A helical surface studded with glutamates and amides poses a chemical problem: water already serves these groups well, so a binder must replace the hydrogen bonds it displaces while reaching the nonpolar side chains between them. Here that surface belongs to a DUF6673 domain-containing protein from Oscillospiraceae, and the binder is a nanobody. Nothing is measured in the lab: all structures are computed, and each effect is judged from the predicted interface.

Target sequence: MSLYKFGNFEIEFDPTDVAFVEKYEFAVTKYQERITTVSKEGKASEVMMRICDIFYDVFDSLFGKGTSKKMFGKTNSVDLCAKALKQLANGMNDYSKTLELLPKGTVGSSAKGKK

Starting nanobody: QVQLVESGGGSVQAGGSLRLSCAASGVTLSKLDLGWFRQAPGKQREFVAAIGRLTGLKYYADSVKGRFTITRDNAKNTMYLQMDSLKPEDTAVYYCNAFQLDSDGTILQYWGQGTQVTVSS

Computed backbone of the complex, before any changes:
Amino acid sequence: MSLYKFGNFEIEFDPTDVAFVEKYEFAVTKYQERITTVSKEGKASEVMMRICDIFYDVFDSLFGKGTSKKMFGKTNSVDLCAKALKQLANGMNDYSKTLELLPKGTVGSSAKGKK
Amino acid sequence: QVQLVESGGGSVQAGGSLRLSCAASGVTLSKLDLGWFRQAPGKQREFVAAIGRLTGLKYYADSVKGRFTITRDNAKNTMYLQMDSLKPEDTAVYYCNAFQLDSDGTILQYWGQGTQVTVSS
């Protein structure tokens, strides 16, 4: 079990749980897709809000509906959202380094561990 | 240092197939989440497909689902996009993408320079 902390928000998660790892990869993939293609039309404040919403969906999909509200309250700050995601990535990357010591295909969907 | 180089683009008739390759140097693709994006002239870049580094799960845009297949060959440090049943609306520059949320808090991203795919009626 690992502890995610951001400000006064805390939640436990298990980076070795297959269901959680699948949710994390889906959320990261959607994040990459949405941040790369976010509309830049309109006022800067509208664009920044769209970017914040992308971050909110990452945390809400991972930790449950309402998580982003607990993390950020009334503040819509792209910088705070980015810092929050950085902290999550730190926890997951520590797990990824542990996986590099395992035989390839031990974690993940591949059944190619046979030759 | 890090390079992603796309190849396999070209011109093809509607209904045809192409296989795109993305060869990487300076980085190990098995450590990264991988994707393909495309951009038609005058349009925004759009998502095509992705594969997760830990689970190997594959994700596709609705417009290509059932026609395109993303794969990777870790031994060759190369990713592929098999494109079948091509349509004129698939005409675009295709970009390979590799990324990871790193432990130092940086979102690492790498992009290829793109390969042109043209599908004629």

Numbering runs sequentially along each chain. The binder's CDR2 lies by target Val21 and Glu25, its CDR3 reaches from Gln32 to Asn90, and its framework covers Glu33 and Thr36. Each design is compared with the baseline, the best sequence so far.

The L54G, G56L variant, set against the baseline, is predicted to be a far weaker binder. In CDR2, Leu54 rests against target Val21 and Glu25, while Gly56 only grazes Glu25. The variant finds no reliable placement; either the lost leucine or the replacement of a flexible glycine could be responsible.

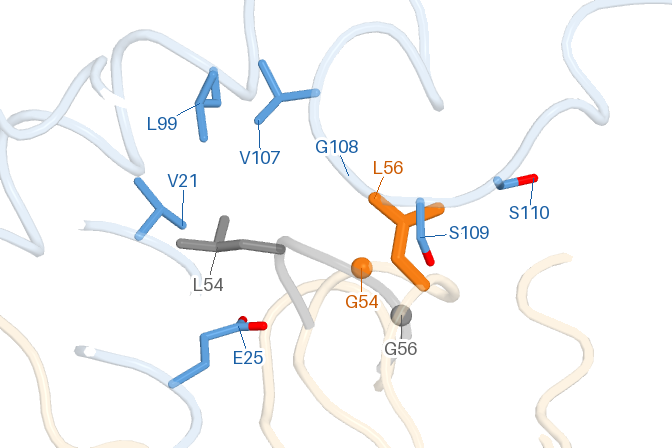
L54G and G56L laid onto the earlier pose near target Val21 and Glu25, with old side chains gray, new ones orange and target residues blue. Only one of the repeated predictions is pictured each time, with dashes for its possible hydrogen bonds; the description keeps to bonds found in a majority of the models.

With T106I, predicted binding comes out stronger than for the baseline. The binder settles differently, but neither residue at this CDR3 position keeps a steady hold on the target, so the contacts do not explain the gain. T106I joins the baseline.

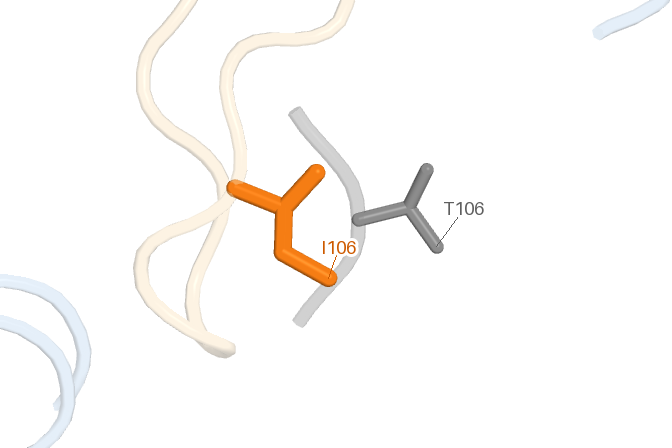
T106I, with the old binder laid onto the new pose and no target residue close enough to draw.

Carrying L54I and S103N, the binder forms a modelled interaction that roughly matches the baseline's. Ile54 preserves leucine's contacts. In CDR3, Ser103 lies against target Asn93, whereas Asn103 hydrogen-bonds to both Asn90 and Asn93. Such exposed bonds may merely replace bonds to water, and neither substitution is kept.

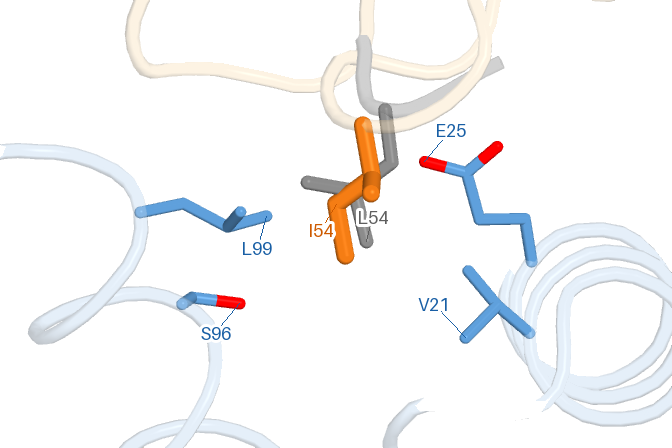
L54I beside target Val21, Glu25, Ser96 and Leu99.

L54P with G56D greatly weakens predicted binding, leaving no dependable pose. Binder Leu54 makes a backbone hydrogen bond to target Glu25, and proline has no amide hydrogen to donate. Asp56 would also bring negative charge near that glutamate, so either change could be at fault.

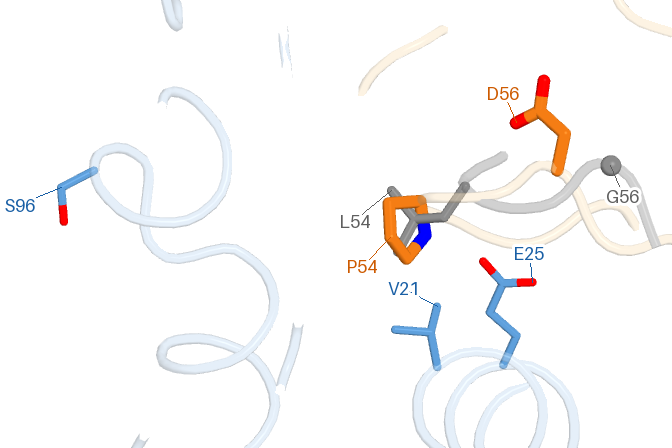
L54P and G56D near target Val21, Glu25 and Ser96.

If we introduce D102I and I107S, the prediction is looser binding. Binder position 102 only skims the target with either residue, but Ile107 leans on target Tyr31 and Gln32, and Ser107 makes no lasting contact as the binder moves. The lost nonpolar surface is the likelier cause, though the pairing leaves this unproven.

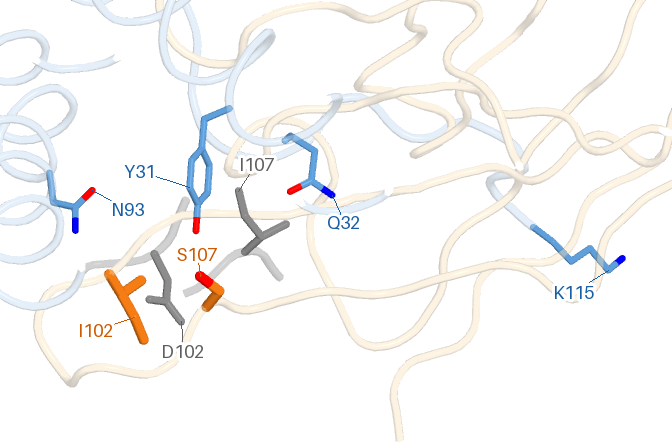
I107S and D102I with target Tyr31, Gln32, Asn93 and Lys115.

F99L with Y110N yields a binder expected to grip the target far less firmly than the baseline. Its Phe99 covers target Thr29 and Gln32; Leu99 meets Tyr31 instead, and the repositioned binder loses the hydrogen bond from its Gln109 to Gln32. Binder Tyr110 hardly reaches the target and Asn110 has no steady contact, which points tentatively to the loss of the Phe99 ring.

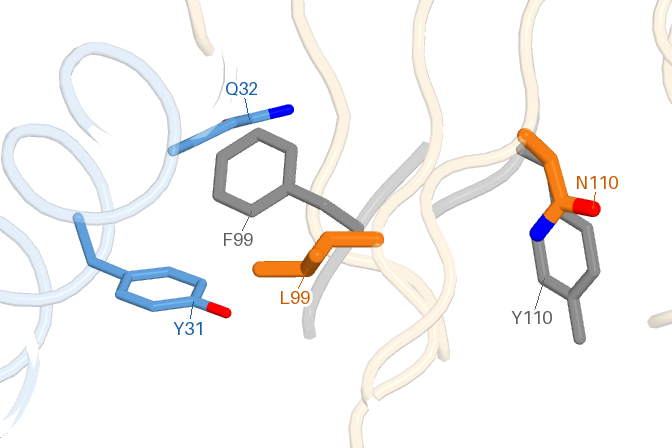
F99L and Y110N near target Tyr31 and Gln32, with the old binder laid onto the new pose.

The L54I variant, tested alone, is predicted to be about equivalent to the baseline. Isoleucine still touches target Val21 and Glu25 and retains the backbone hydrogen bond, suggesting that the branching pattern matters little. Leucine stays.

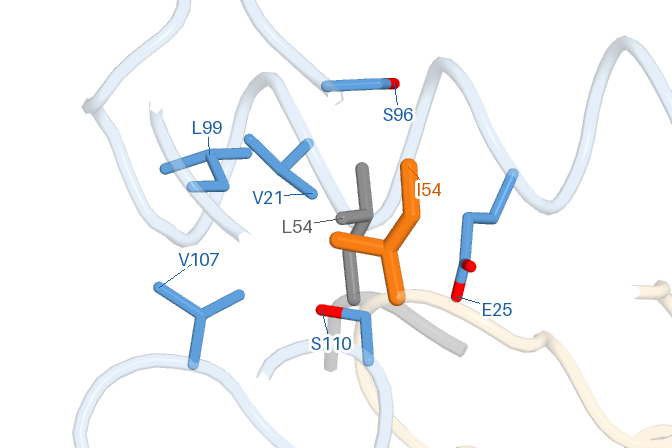
L54I with target Val21, Glu25, Ser96 and Leu99.

With S103V, computed binding comes out weaker than for the baseline. Serine's contact with target Asn93 disappears, valine finds no replacement, and the binder shifts. Since asparagine is tolerated here, this spot beside the target's amides seems to prefer a polar residue.

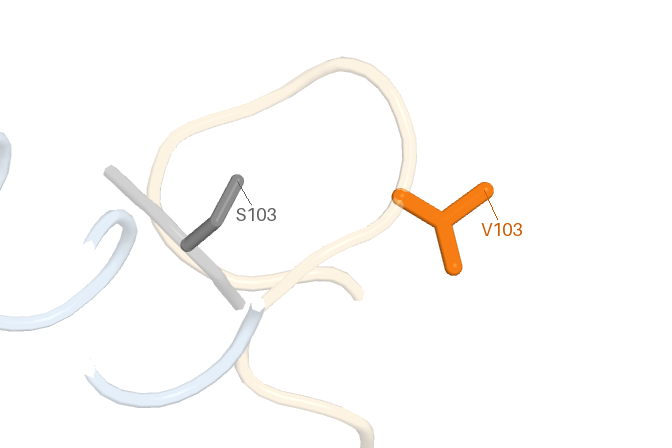
S103V, with the old binder laid onto the new pose and no target residue within drawing range.

Carrying D33M and R53Q, the binder forms a stronger predicted interaction than the baseline does. Asp33 in CDR1 holds a negative charge close to target Glu25, whereas Met33 nestles against Glu25 and Val28. Binder Gln53 keeps arginine's backbone hydrogen bond to Glu25, and Leu54 now reaches target Tyr95 and Leu99. Relief of charge repulsion is a plausible reason, although neither substitution is isolated. Both are carried forward.

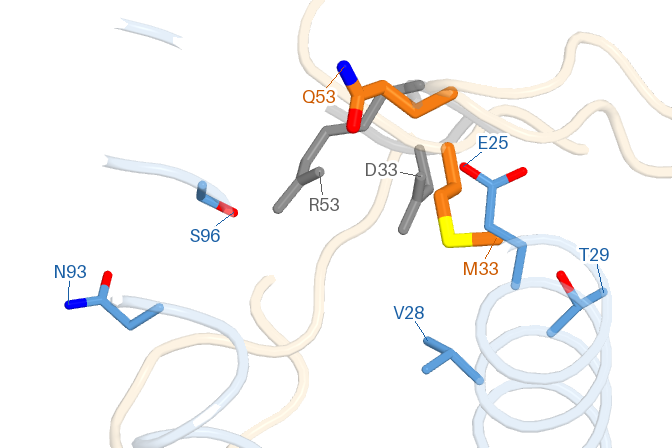
D33M and R53Q among target Glu25, Val28, Thr29, Asn93 and Ser96.

F99E sharply weakens modelled binding, and no trustworthy pose remains. The binder trades the ring covering target Thr29 and Gln32 for a carboxylate, which is probably costly to bury on a helix already bearing Glu25 and Glu33.

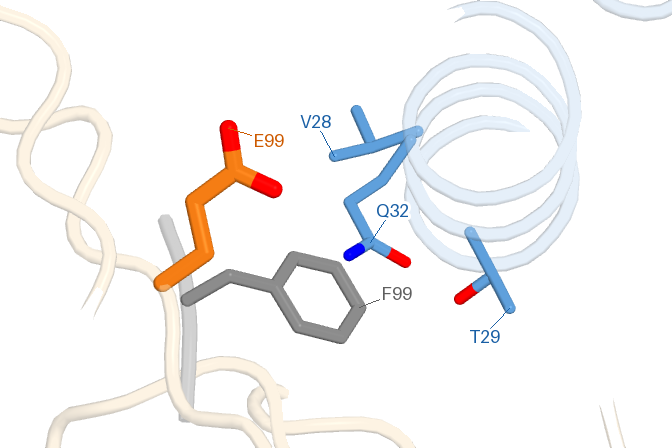
F99E laid onto the earlier pose by target Val28, Thr29 and Gln32.

If we introduce I107L, the model gives tighter binding. Leucine touches the same target residues, Tyr31 and Gln32, but binder Ser103 gains a backbone-to-backbone hydrogen bond with Asn90, and binder Gln109 bonds to Thr36. Moving the branch outward by one carbon may let CDR3 seat better. I107L enters the baseline.

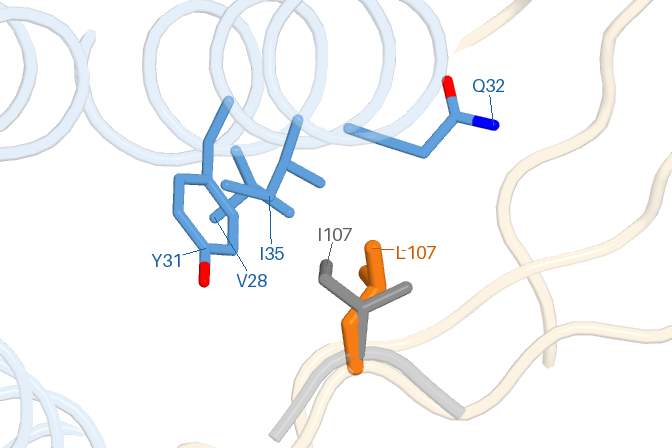
I107L against target Val28, Tyr31, Gln32 and Ile35.

K31R with L54V yields a binder predicted to grip about as firmly as the baseline. In CDR1, Lys31 touches target Gly108, while Arg31 has no steady partner. Binder Val54 gives up leucine's side-chain contact with Glu25 but keeps Val21, Tyr95 and the backbone bond. Neither lost contact appears essential, and the baseline stands.

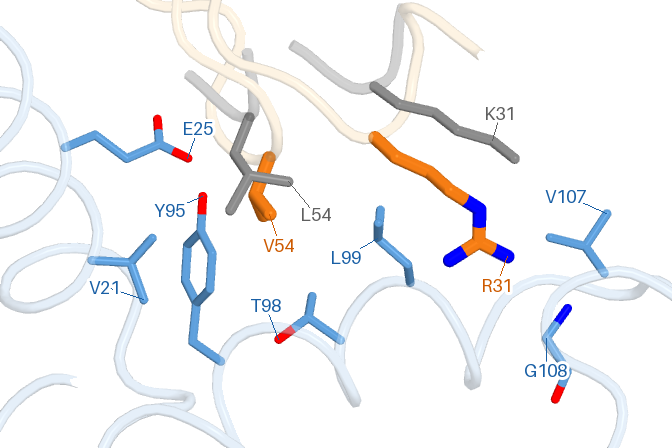
L54V and K31R near target Val21, Glu25, Tyr95 and Gly108.

The L54V variant on its own is also predicted to bind about as well as the baseline. Valine meets target Val21, Tyr95 and Leu99 and retains the backbone bond to Glu25, so a shorter aliphatic side chain apparently suffices. It is not adopted here.

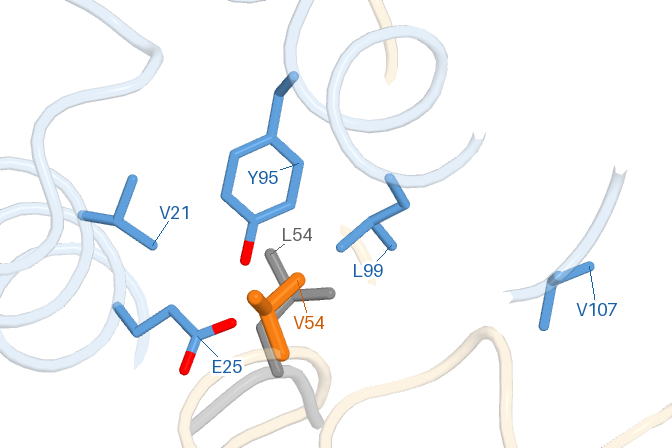
L54V beside target Val21, Glu25, Tyr95 and Leu99.

With L101Q, predicted binding comes out much weaker than for the baseline. In CDR3, Leu101 fills a hydrophobic patch formed by target Val28, Leu85 and Ala89. Glutamine lies against Lys86 instead, and the displaced binder loses contacts in CDR2 and the framework too. The patch presumably offers an amide nothing in exchange for its water.

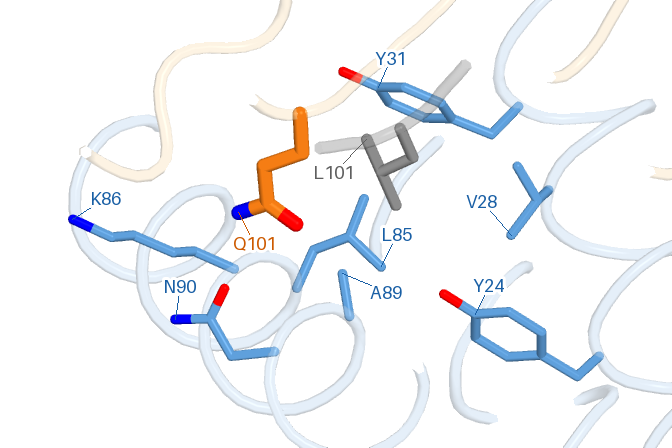
L101Q among target Val28, Leu85, Lys86 and Ala89.

Carrying L107E, the binder forms a far weaker modelled interaction than the baseline does. Glutamate fails to hold leucine's place on target Tyr31 and Gln32, the binder moves, and its Ser103 loses the backbone bond to Asn90. As with serine, a polar group seems unable to replace nonpolar contact here.

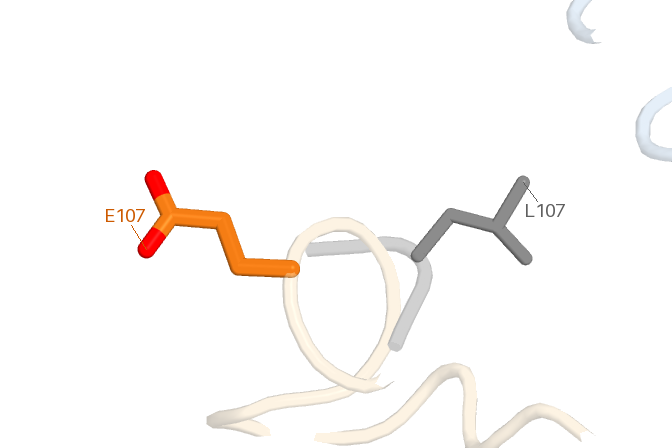
L107E, with the old binder laid onto the new pose and no target residue near enough to show.

L107Y greatly weakens predicted binding. Tyrosine leaves target Tyr31 and Gln32 for Val78 and Ala82, hydrogen-bonding to the Val78 backbone. In this altered arrangement, binder Met33, Leu54 and Phe99 each lose contacts. The ring is probably too large for leucine's spot, and new contacts do not guarantee a better interface.

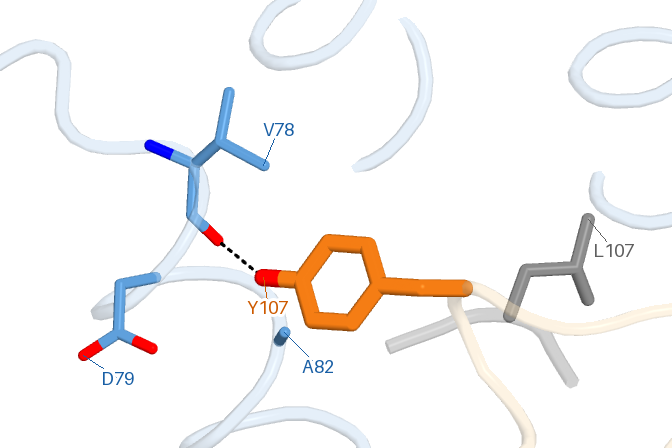
L107Y near target Val78, Asp79 and Ala82, with the old binder laid onto the new pose.

If we introduce G52A and L54V, we see tighter predicted binding. In CDR2, Gly52 scarcely reaches target Glu25, whereas alanine's methyl sits against it. With the binder resettled, Val54 touches target Val21, Tyr95 and Ser96. Because L54V alone is neutral on this baseline, the gain likely comes from Ala52, by itself or in concert with valine. Both are kept.

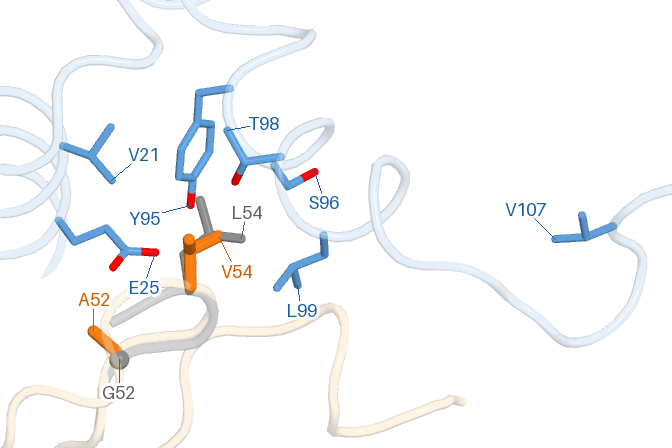
L54V and G52A with target Val21, Glu25, Tyr95 and Ser96.

M33N with Q100A yields a binder expected to grip about as firmly as the baseline. Its Asn33 only brushes target Glu25 and Val28, loosening methionine's contact with Glu25, and position 100 has no steady contact either way. This suggests that avoiding negative charge at binder position 33 matters more than methionine itself. Neither substitution is retained.

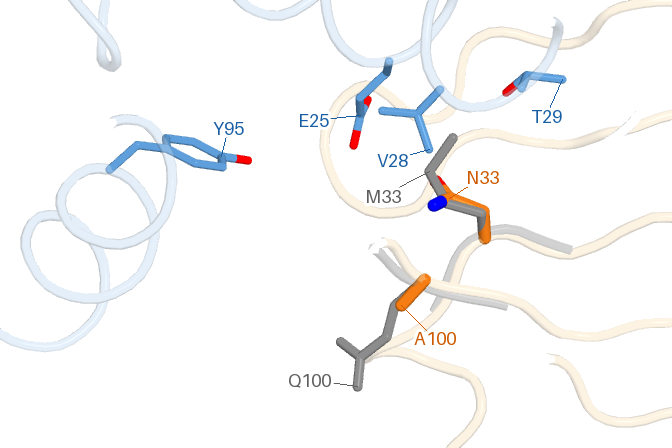
M33N and Q100A near target Glu25, Val28, Thr29 and Tyr95.

The best design overall carries D33M, G52A, R53Q, L54V, T106I and I107L. It is predicted to bind far better than the starting nanobody, with a confidently modelled interface.

Final sequence: QVQLVESGGGSVQAGGSLRLSCAASGVTLSKLMLGWFRQAPGKQREFVAAIAQVTGLKYYADSVKGRFTITRDNAKNTMYLQMDSLKPEDTAVYYCNAFQLDSDGILLQYWGQGTQVTVSS

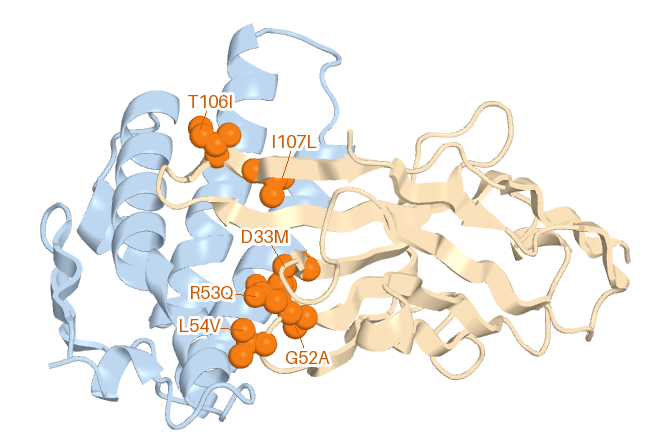
The final complex, target pale blue and binder pale orange, with side chains that differ from the start as orange spheres.

The predictions favor a binder that surrounds target Glu25 with hydrogen bonds from CDR2, through the backbone of positions 53 to 55 and the Thr55 side chain. Alongside these, they favor alanine at binder position 52, an uncharged residue at 33 and an aliphatic one at 54. Paired changes that remove Gly56 and put glycine or proline at 54 are best avoided.

In CDR3, the predictions favor Leu101 in the patch of target Val28, Leu85 and Ala89, Phe99 over Thr29 and Gln32, and Leu107 against Tyr31 and Gln32. Binder position 103 does best with a small polar residue beside target Asn90 and Asn93, and isoleucine helps at 106 for reasons the contacts leave open. The main things to avoid are charged or polar side chains at binder positions 99, 101 and 107, and a bulky ring at 107.